# Fitting a helical minibinder to acyl-coenzyme A thioesterase 13

A phenylalanine on a long loop was the most distinctive residue of this site on acyl-coenzyme A thioesterase 13 from Diploscapter pachys, its ring contacted by two helices of an 86-residue minibinder. Every structure and every verdict on binding here came from computation, not from experiment.

Target sequence: MPFESYITDLIFFNPPNFQHSLNLATFDFERMPNSKHLALVHKFIQTCKNSNNFMRVMGSATPIEVDEDRVKVEFVVDELMTNPHSTLHGGCTATLIDIATTAACLIKRGQPGVSVDLHVSYLAAAQKGETVVLDSVVTKMGKSLAFTKVVFSLRKVKA

Starting binder: DLRPTYRFLASLAELLRIVLANEDNDSPSLKDRFNWQLFISQVQYARMEDSLDSMVKKGKITEEQKKELVERAKKLLDAIEEAINK

In silico complex, binder last:
Amino acid sequence: MPFESYITDLIFFNPPNFQHSLNLATFDFERMPNSKHLALVHKFIQTCKNSNNFMRVMGSATPIEVDEDRVKVEFVVDELMTNPHSTLHGGCTATLIDIATTAACLIKRGQPGVSVDLHVSYLAAAQKGETVVLDSVVTKMGKSLAFTKVVFSLRKVKA
Amino acid sequence: DLRPTYRFLASLAELLRIVLANEDNDSPSLKDRFNWQLFISQVQYARMEDSLDSMVKKGKITEEQKKELVERAKKLLDAIEEAINK
Repeated sequence: MPFESYITDLIFFNPPNFQHSLNLATFDFERMPNSKHLALVHKFIQTCKNSNNFMRVMGSATPIEVDEDRVKVEFVVDELMTNPHSTLHGGCTATLIDIATTAACLIKRGQPGVSVDLHVSYLAAAQKGETVVLDSVVTKMGKSLAFTKVVFSLRKVKA
Repeated sequence: DLRPTYRFLASLAELLRIVLANEDNDSPSLKDRFNWQLFISQVQYARMEDSLDSMVKKGKITEEQKKELVERAKKLLDAIEEAINK
């Protein structure tokens, strides 16, 4: 049976006074085809991989399905992702969800946002060395809020 | 309308200027902030490129005009990336 977690994440986009430290303007371009979304997810993962911060936990992921509303990646549970029982740490699960959903929203909208509500139900554990599929979908993109859904599942193929 | 495109080019030039002004600052946290801003700029570049493609298909600009604007943006992005990673 696949490992699943039922997750919602609300992502809030810049109020009038929210700005990046570099104070760069945002730009209103026409809505874009999906082919560029895959390339951007690859670049995002590379940026995470090279980070000197918690984003690095996403750095080993591989995109497997990406479109306008979806960022689906897989990763192998690494030793640094685990709790003392060698299973994927619940906090790391929440972090990976936060990273993936905010990336999907950023790529879709063209503007960065922040999570304001994250609900995670932990229904099964993933072991060190197992491959996990993280399937993030933007379900609604409003002016100020985006709504996302994530499914965590375990790939059982080890051969 | 090319005004968003010219504003984007100006913002890339500004980002490059800020990165170069901080070239001697080896702070990992500053480098992380620049790389994150570079990624945001790469998202905007993809959106700009698709907008220009649409304008070419509608006959509002030529393929040569699109190519020139895309090359300008790409040169700036490459320069930003190079400056961050020196």

That phenylalanine, target Phe27, shared its loop with Leu24 and Phe29. The binder's first helix lay against the loop, while its second also crossed a hydrophobic patch formed by target Leu40, Phe44, Leu106 and Ile107, with Lys36 and Lys43 nearby. Each mutant was made from and compared with the reference, meaning the best design so far.

## 1. Leucine in place of Phe39

Binder Phe39, in the second helix, rested against target Leu40, Lys43, Phe44, Leu106 and Ile107. Leucine in its place left predicted binding about the same. The smaller side chain gave up Leu40 and Ile107 but reached target Thr47, apparently covering enough of the patch in this setting. The reference kept phenylalanine.

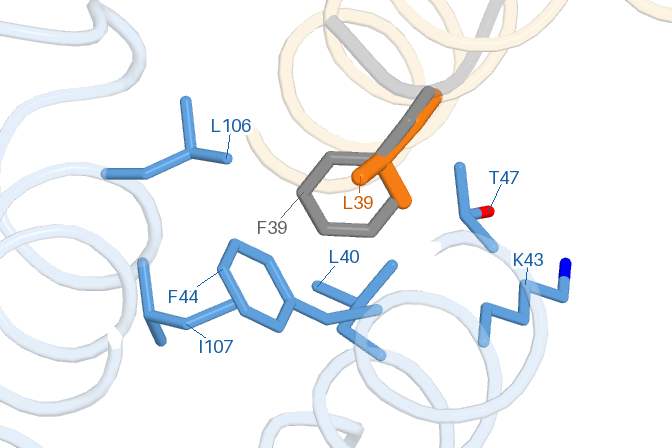
Leucine (orange) in place of binder Phe39 (gray), with target Leu40, Lys43, Phe44, Thr47, Leu106 and Ile107 in blue. Throughout, dashed lines are the polar contacts of just the one model drawn; the text counts only contacts that most of the models share.

## 2. Histidine in place of Asp32

Early in the second helix, binder Asp32 lay against target Ser51 and Asn52, hydrogen bonding to the Asn52 backbone and to Asn53. The histidine mutant came out far behind in the prediction. Histidine bonded to target Ser51 and Asn53 but lost Asn52, and binder Phe39 and Val43 left target Leu40. A compact carboxylate probably fitted this loop's backbone better than a ring could.

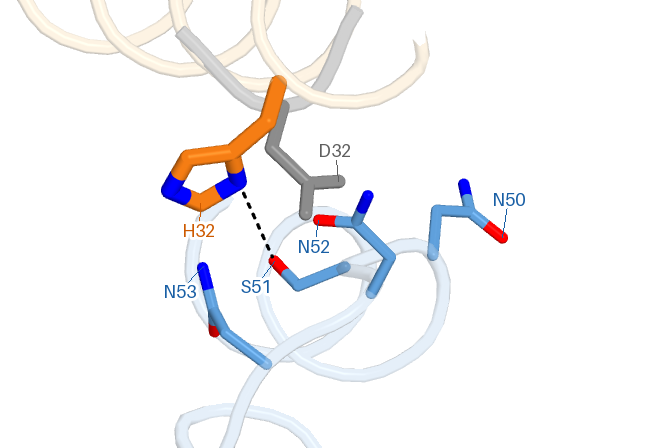
Histidine in place of binder Asp32, beside target Ser51, Asn52 and Asn53.

## 3. Aspartate in place of Phe39

Aspartate replaced the binder ring that covered target Phe44 and its hydrophobic neighbours. This was predicted to diminish binding. Asp39 formed a salt bridge with target Lys43 and a hydrogen bond to Thr47, but touched none of Leu40, Phe44, Leu106 or Ile107. The polar pairings presumably could not repay the loss of buried nonpolar surface.

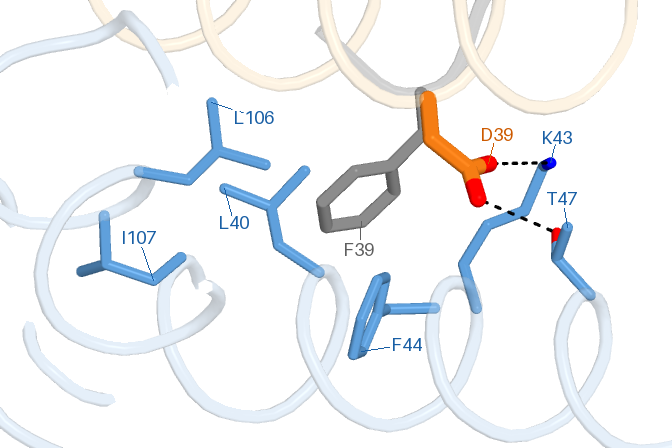
Aspartate in place of binder Phe39, with target Lys43, Phe44, Thr47 and Leu106.

## 4. Serine in place of Gln44

Gln44, on the binder's second helix, touched target Phe27 and hydrogen bonded to the backbone of Gly110. Shortening it to serine made little difference to the prediction. Ser44 lost both interactions and met target Leu24 instead, as did binder Ile40, which may have compensated. The starting design remained the reference.

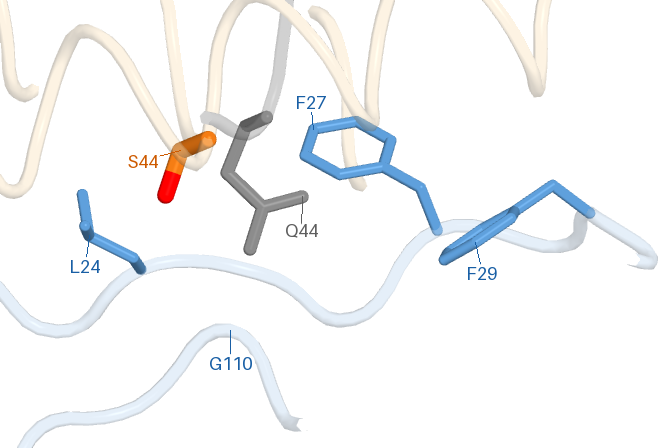
Serine in place of binder Gln44, among target Leu24, Phe27, Phe29 and Gly110.

## 5. Aspartate in place of Glu14

In the first helix, binder Glu14 only grazed target Leu24. Aspartate, one carbon shorter, was predicted to boost binding, and this mutant became the reference. Asp14 had no lasting contact with the target, so its own interactions did not explain the gain. Elsewhere, binder Pro4 and Met48 met target Phe27 and binder Gln44 bonded to the backbone of target Ala25, suggesting that the loop had resettled.

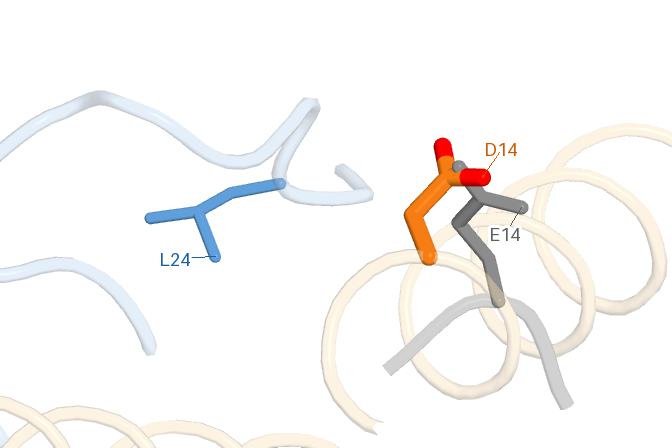
Aspartate in place of binder Glu14, near target Leu24.

## 6. Leucine in place of Phe8

Binder Phe8, also in the first helix, leaned on target Phe27. With leucine there, the design came out ahead in the prediction and was carried forward. Leu8 still touched Phe27, while binder Pro4 reached target Thr26, Arg7 reached target Ala25, and Ser11 bonded to the backbone of target Asn23. The smaller hydrophobe may have let the helix sit closer to the loop.

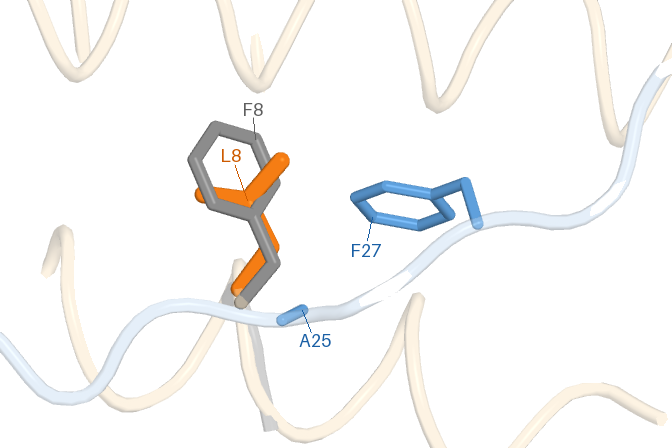
Leucine in place of binder Phe8, with target Ala25 and Phe27.

## 7. Lysine in place of Ser11, glutamate in place of Ala13, threonine in place of Asp50

Binder Ser11 had its bond to target Asn23, and Ala13 had no regular partner. Asp50, in the second helix, touched target Phe29 and Met32 and formed a salt bridge with Lys36. Together the mutations were predicted to boost binding, and all three entered the reference.

Thr50 contacted target Glu30 and Met32 and hydrogen bonded to Lys36, Lys11 merely brushed target Leu22, and Glu13 stayed off the interface. These contacts offered no clear explanation, and no single mutation could be credited.

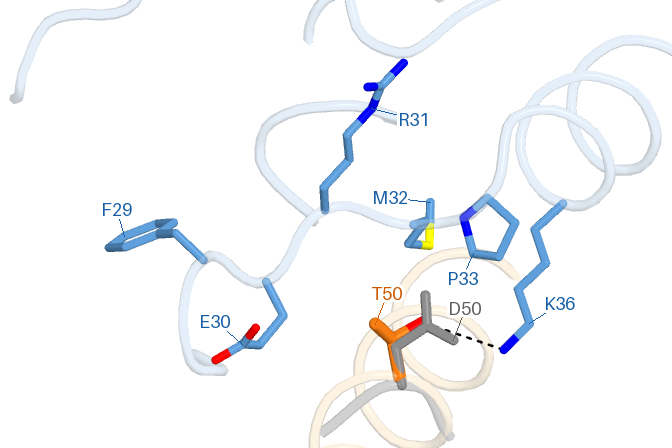
Threonine in place of binder Asp50, near target Phe29, Glu30, Met32 and Lys36.

## 8. Alanine in place of Pro4, isoleucine in place of Pro28, proline in place of Ala46

Binder Pro4 sat against target Thr26 and Phe27, Pro28 met target Asn52, and Ala46 skimmed target Met32, Lys36 and Leu40. The triple mutant fell far behind in the prediction. Ala4 shifted to target Phe29, Ile28 kept Asn52, and Pro46 pressed on Met32 and Lys36. Binder Phe39 and Ile40 lost target Ile107 and Leu106, respectively. Proline lacks the amide hydrogen that a helix needs, making Pro46 a plausible culprit, though it was not tested alone.

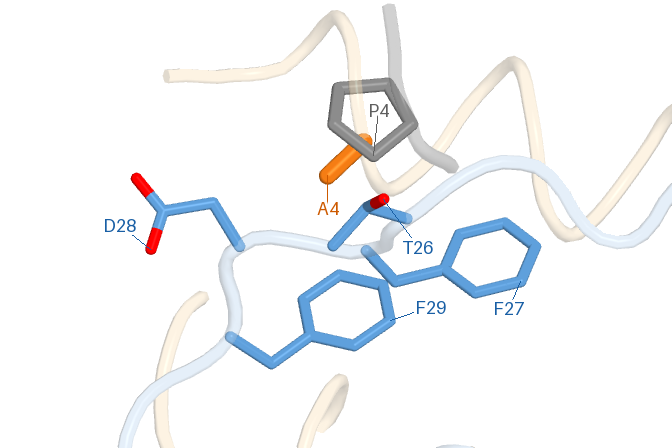
Alanine in place of binder Pro4, beside target Thr26, Phe27, Asp28 and Phe29.

## 9. Leucine in place of Phe39, histidine in place of Gln42, alanine in place of Val56

Along the binder's second helix, Phe39 covered the hydrophobic patch, Gln42 lightly touched target Leu40 and Lys43, and Val56 had no consistent target contact. The combination came out level in the prediction and was not kept. Leu39 held only target Lys43 and Phe44, His42 settled against Lys43, and Ala56 remained uninvolved. Opposing effects could have been hidden in the tie.

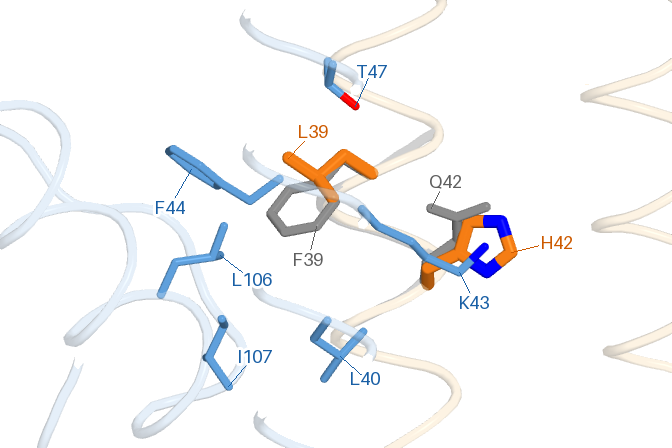
Leucine and histidine in place of binder Phe39 and Gln42, with target Leu40, Lys43, Phe44 and Leu106.

## 10. Tyrosine in place of Gln37

Binder Gln37, in the second helix, had no stable target partner in the reference. Predicted binding was essentially unchanged by tyrosine, so glutamine stayed. The ring did reach target Leu22, but that contact was perhaps too peripheral to matter.

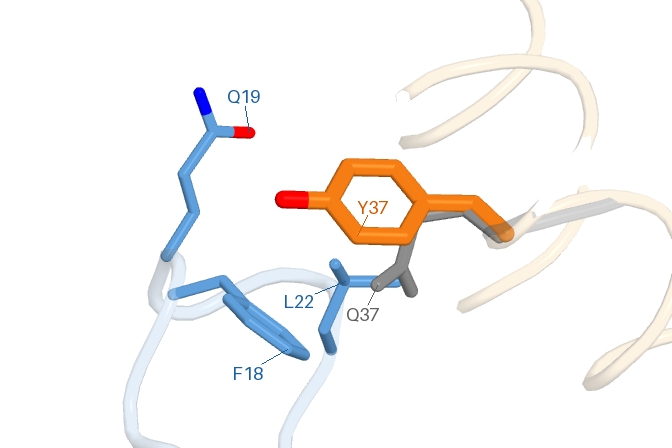
Tyrosine in place of binder Gln37, near target Phe18, Gln19 and Leu22.

## 11. Leucine in place of Phe39 in the current reference

Leucine alone again replaced binder Phe39, which still spanned target Leu40, Lys43, Phe44, Leu106 and Ile107. This time the mutation was predicted to diminish binding. As in the first mutant, leucine traded Leu40 and Ile107 for Thr47, but now binder Pro4, Arg47 and Met48 also lost target Phe27, with contacts shifting toward Phe29. The cost of the smaller side chain thus seemed to depend on the rest of the binder.

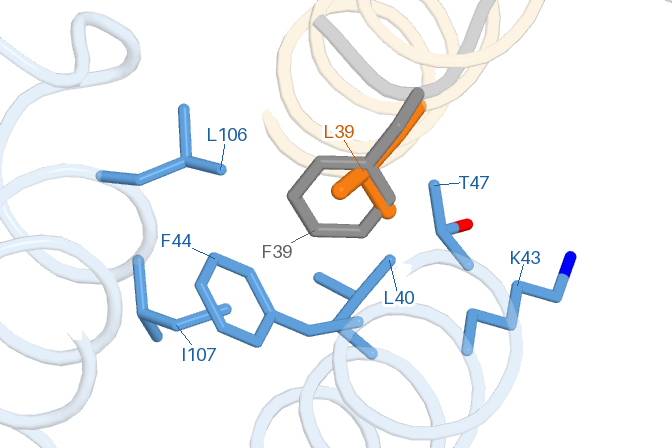
Leucine in place of binder Phe39, amid target Leu40, Phe44, Thr47, Leu106 and Ile107.

## 12. Glycine in place of Ala10

Ala10, in the binder's first helix, made no sustained contact with the target. The glycine mutant came out neither ahead nor behind in the prediction and was set aside. Gly10 found no partner either, and glycine's usual tendency to loosen a helix had no evident cost.

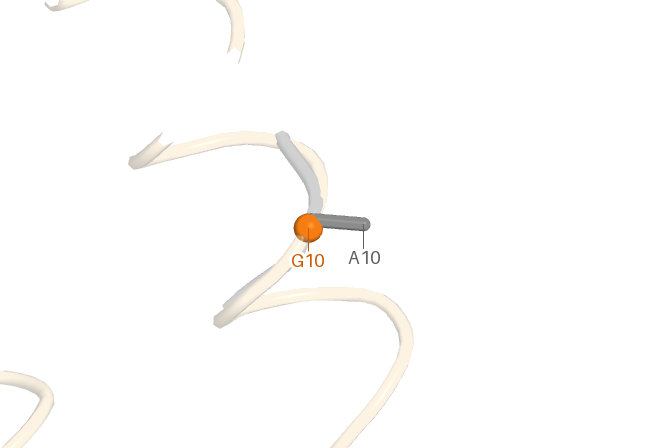
Glycine in place of binder Ala10, with no target residue near enough to draw.

## 13. Histidine in place of Gln42

Binder Gln42, just within reach of target Leu40 and Lys43, now became histidine on its own. The mutant came out ahead in the prediction and took over as the reference. His42 lay against Lys43, and binder Ala46 gained target Leu40. The flat ring probably gave the lysine's aliphatic stem a better surface to rest on. In the ninth mutant, Leu39 may have cancelled this benefit.

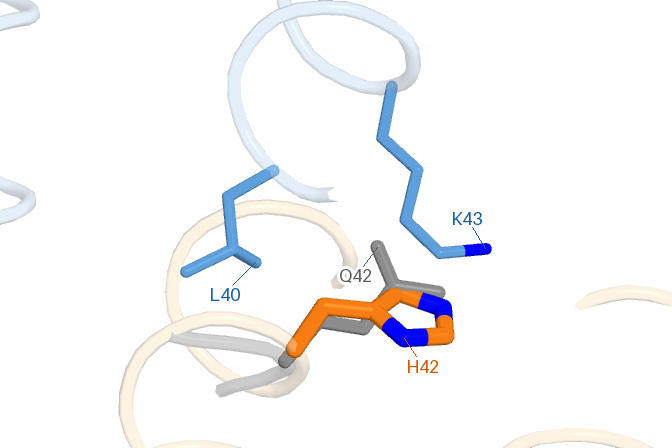
Histidine in place of binder Gln42, beside target Leu40 and Lys43.

## 14. Lysine in place of Met48

From the second helix, binder Met48 contacted target Phe27. Lysine there was predicted to diminish binding sharply. The mutant could not be placed reliably on the target, so there were no new contacts to interpret. A likely reason was the cost of putting a charge where a nonpolar side chain had covered the ring.

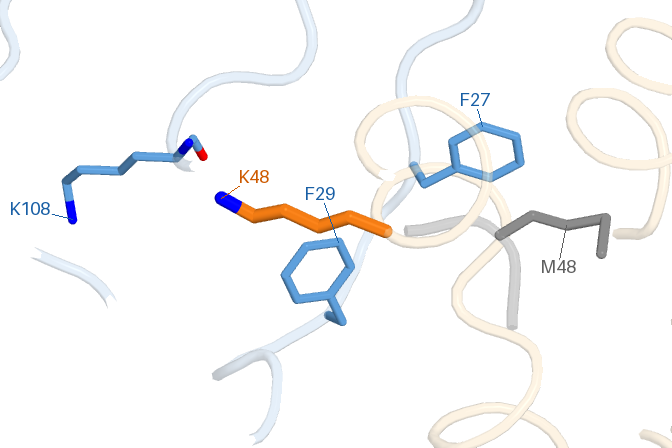
Lysine in place of binder Met48, overlaid on the reference pose, with target Phe27, Phe29 and Lys108.

## 15. Valine in place of Arg7, arginine in place of Lys11, methionine in place of Arg47

Binder Arg7 touched target Ala25, while Lys11 met target Leu24 and bonded to the Leu22 backbone. Binder Arg47 lay among target Phe27, Phe29, Arg109 and Gly110, bonding to the backbones of Lys108 and Arg109. The three mutations left predicted binding much as it was, and the reference stood.

Val7 kept Ala25, Arg11 touched both leucines, and Met47 preserved arginine's packing without its hydrogen bonds. A long side chain may have mattered more than charge at position 47, though the companion mutations left that uncertain.

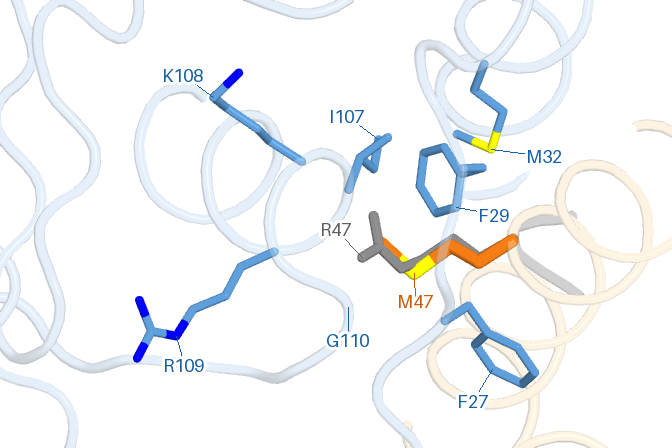
Methionine in place of binder Arg47, among target Phe27, Phe29, Lys108, Arg109 and Gly110.

## 16. Arginine in place of Ile40

Ile40, on the binder's second helix, bridged target Leu24 and Pro112. Arginine put the design behind in the prediction. It touched target Leu106 but lost both former partners, and the first helix lost its contact with target Ala25 and its bond to Leu22. These nonpolar surroundings probably suited a branched hydrophobe better than a long, charged chain.

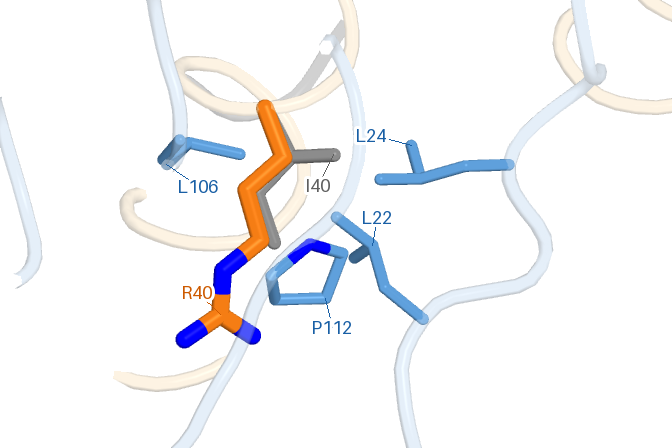
Arginine in place of binder Ile40, with target Leu22, Leu24, Leu106 and Pro112.

## 17. Arginine in place of Ala46

Further along that helix, binder Ala46 rested on target Leu40. Substituting arginine was predicted to diminish binding. Arg46 kept Leu40 and added target Met32, but brought its positive charge close to target Lys36. Repulsion plausibly outweighed the extra packing.

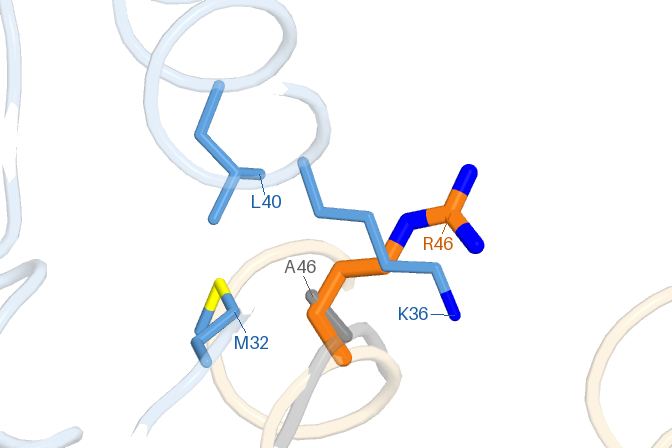
Arginine in place of binder Ala46, near target Met32, Lys36 and Leu40.

## The final design and what this target wants

The thirteenth mutant was the best overall, far ahead of the start in the prediction and with a confidently modelled interface. It carried Leu8, Lys11, Glu13, Asp14, His42 and Thr50.

Final binder: DLRPTYRLLAKLEDLLRIVLANEDNDSPSLKDRFNWQLFISHVQYARMETSLDSMVKKGKITEEQKKELVERAKKLLDAIEEAINK

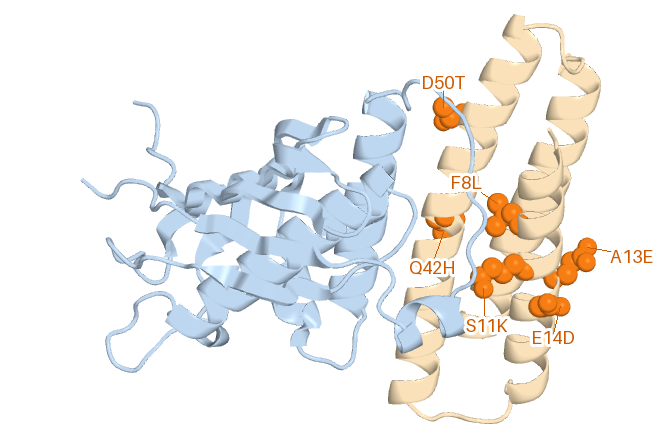
The final complex, with the target pale blue, the binder pale orange and the side chains that differ from the start as orange spheres.

The predictions favored an interface carried mainly by the binder's second helix, with phenylalanine at 39 over the hydrophobic patch, a nonpolar residue at 40 against target Leu24 and Pro112, and methionine at 48 on target Phe27. Binder Trp36 and Val43 also lay on the patch but were never varied. Around that core, they favored aspartate at 32 for the target's Asn52 loop, histidine at 42 against target Lys43, and a small residue at 46. In the first helix they preferred leucine to phenylalanine at 8 and, for less clear reasons, aspartate to glutamate at 14.

They disfavored the charges tried at binder positions 39, 40 and 48, histidine at 32, a positive charge beside target Lys36, and probably proline within the second helix.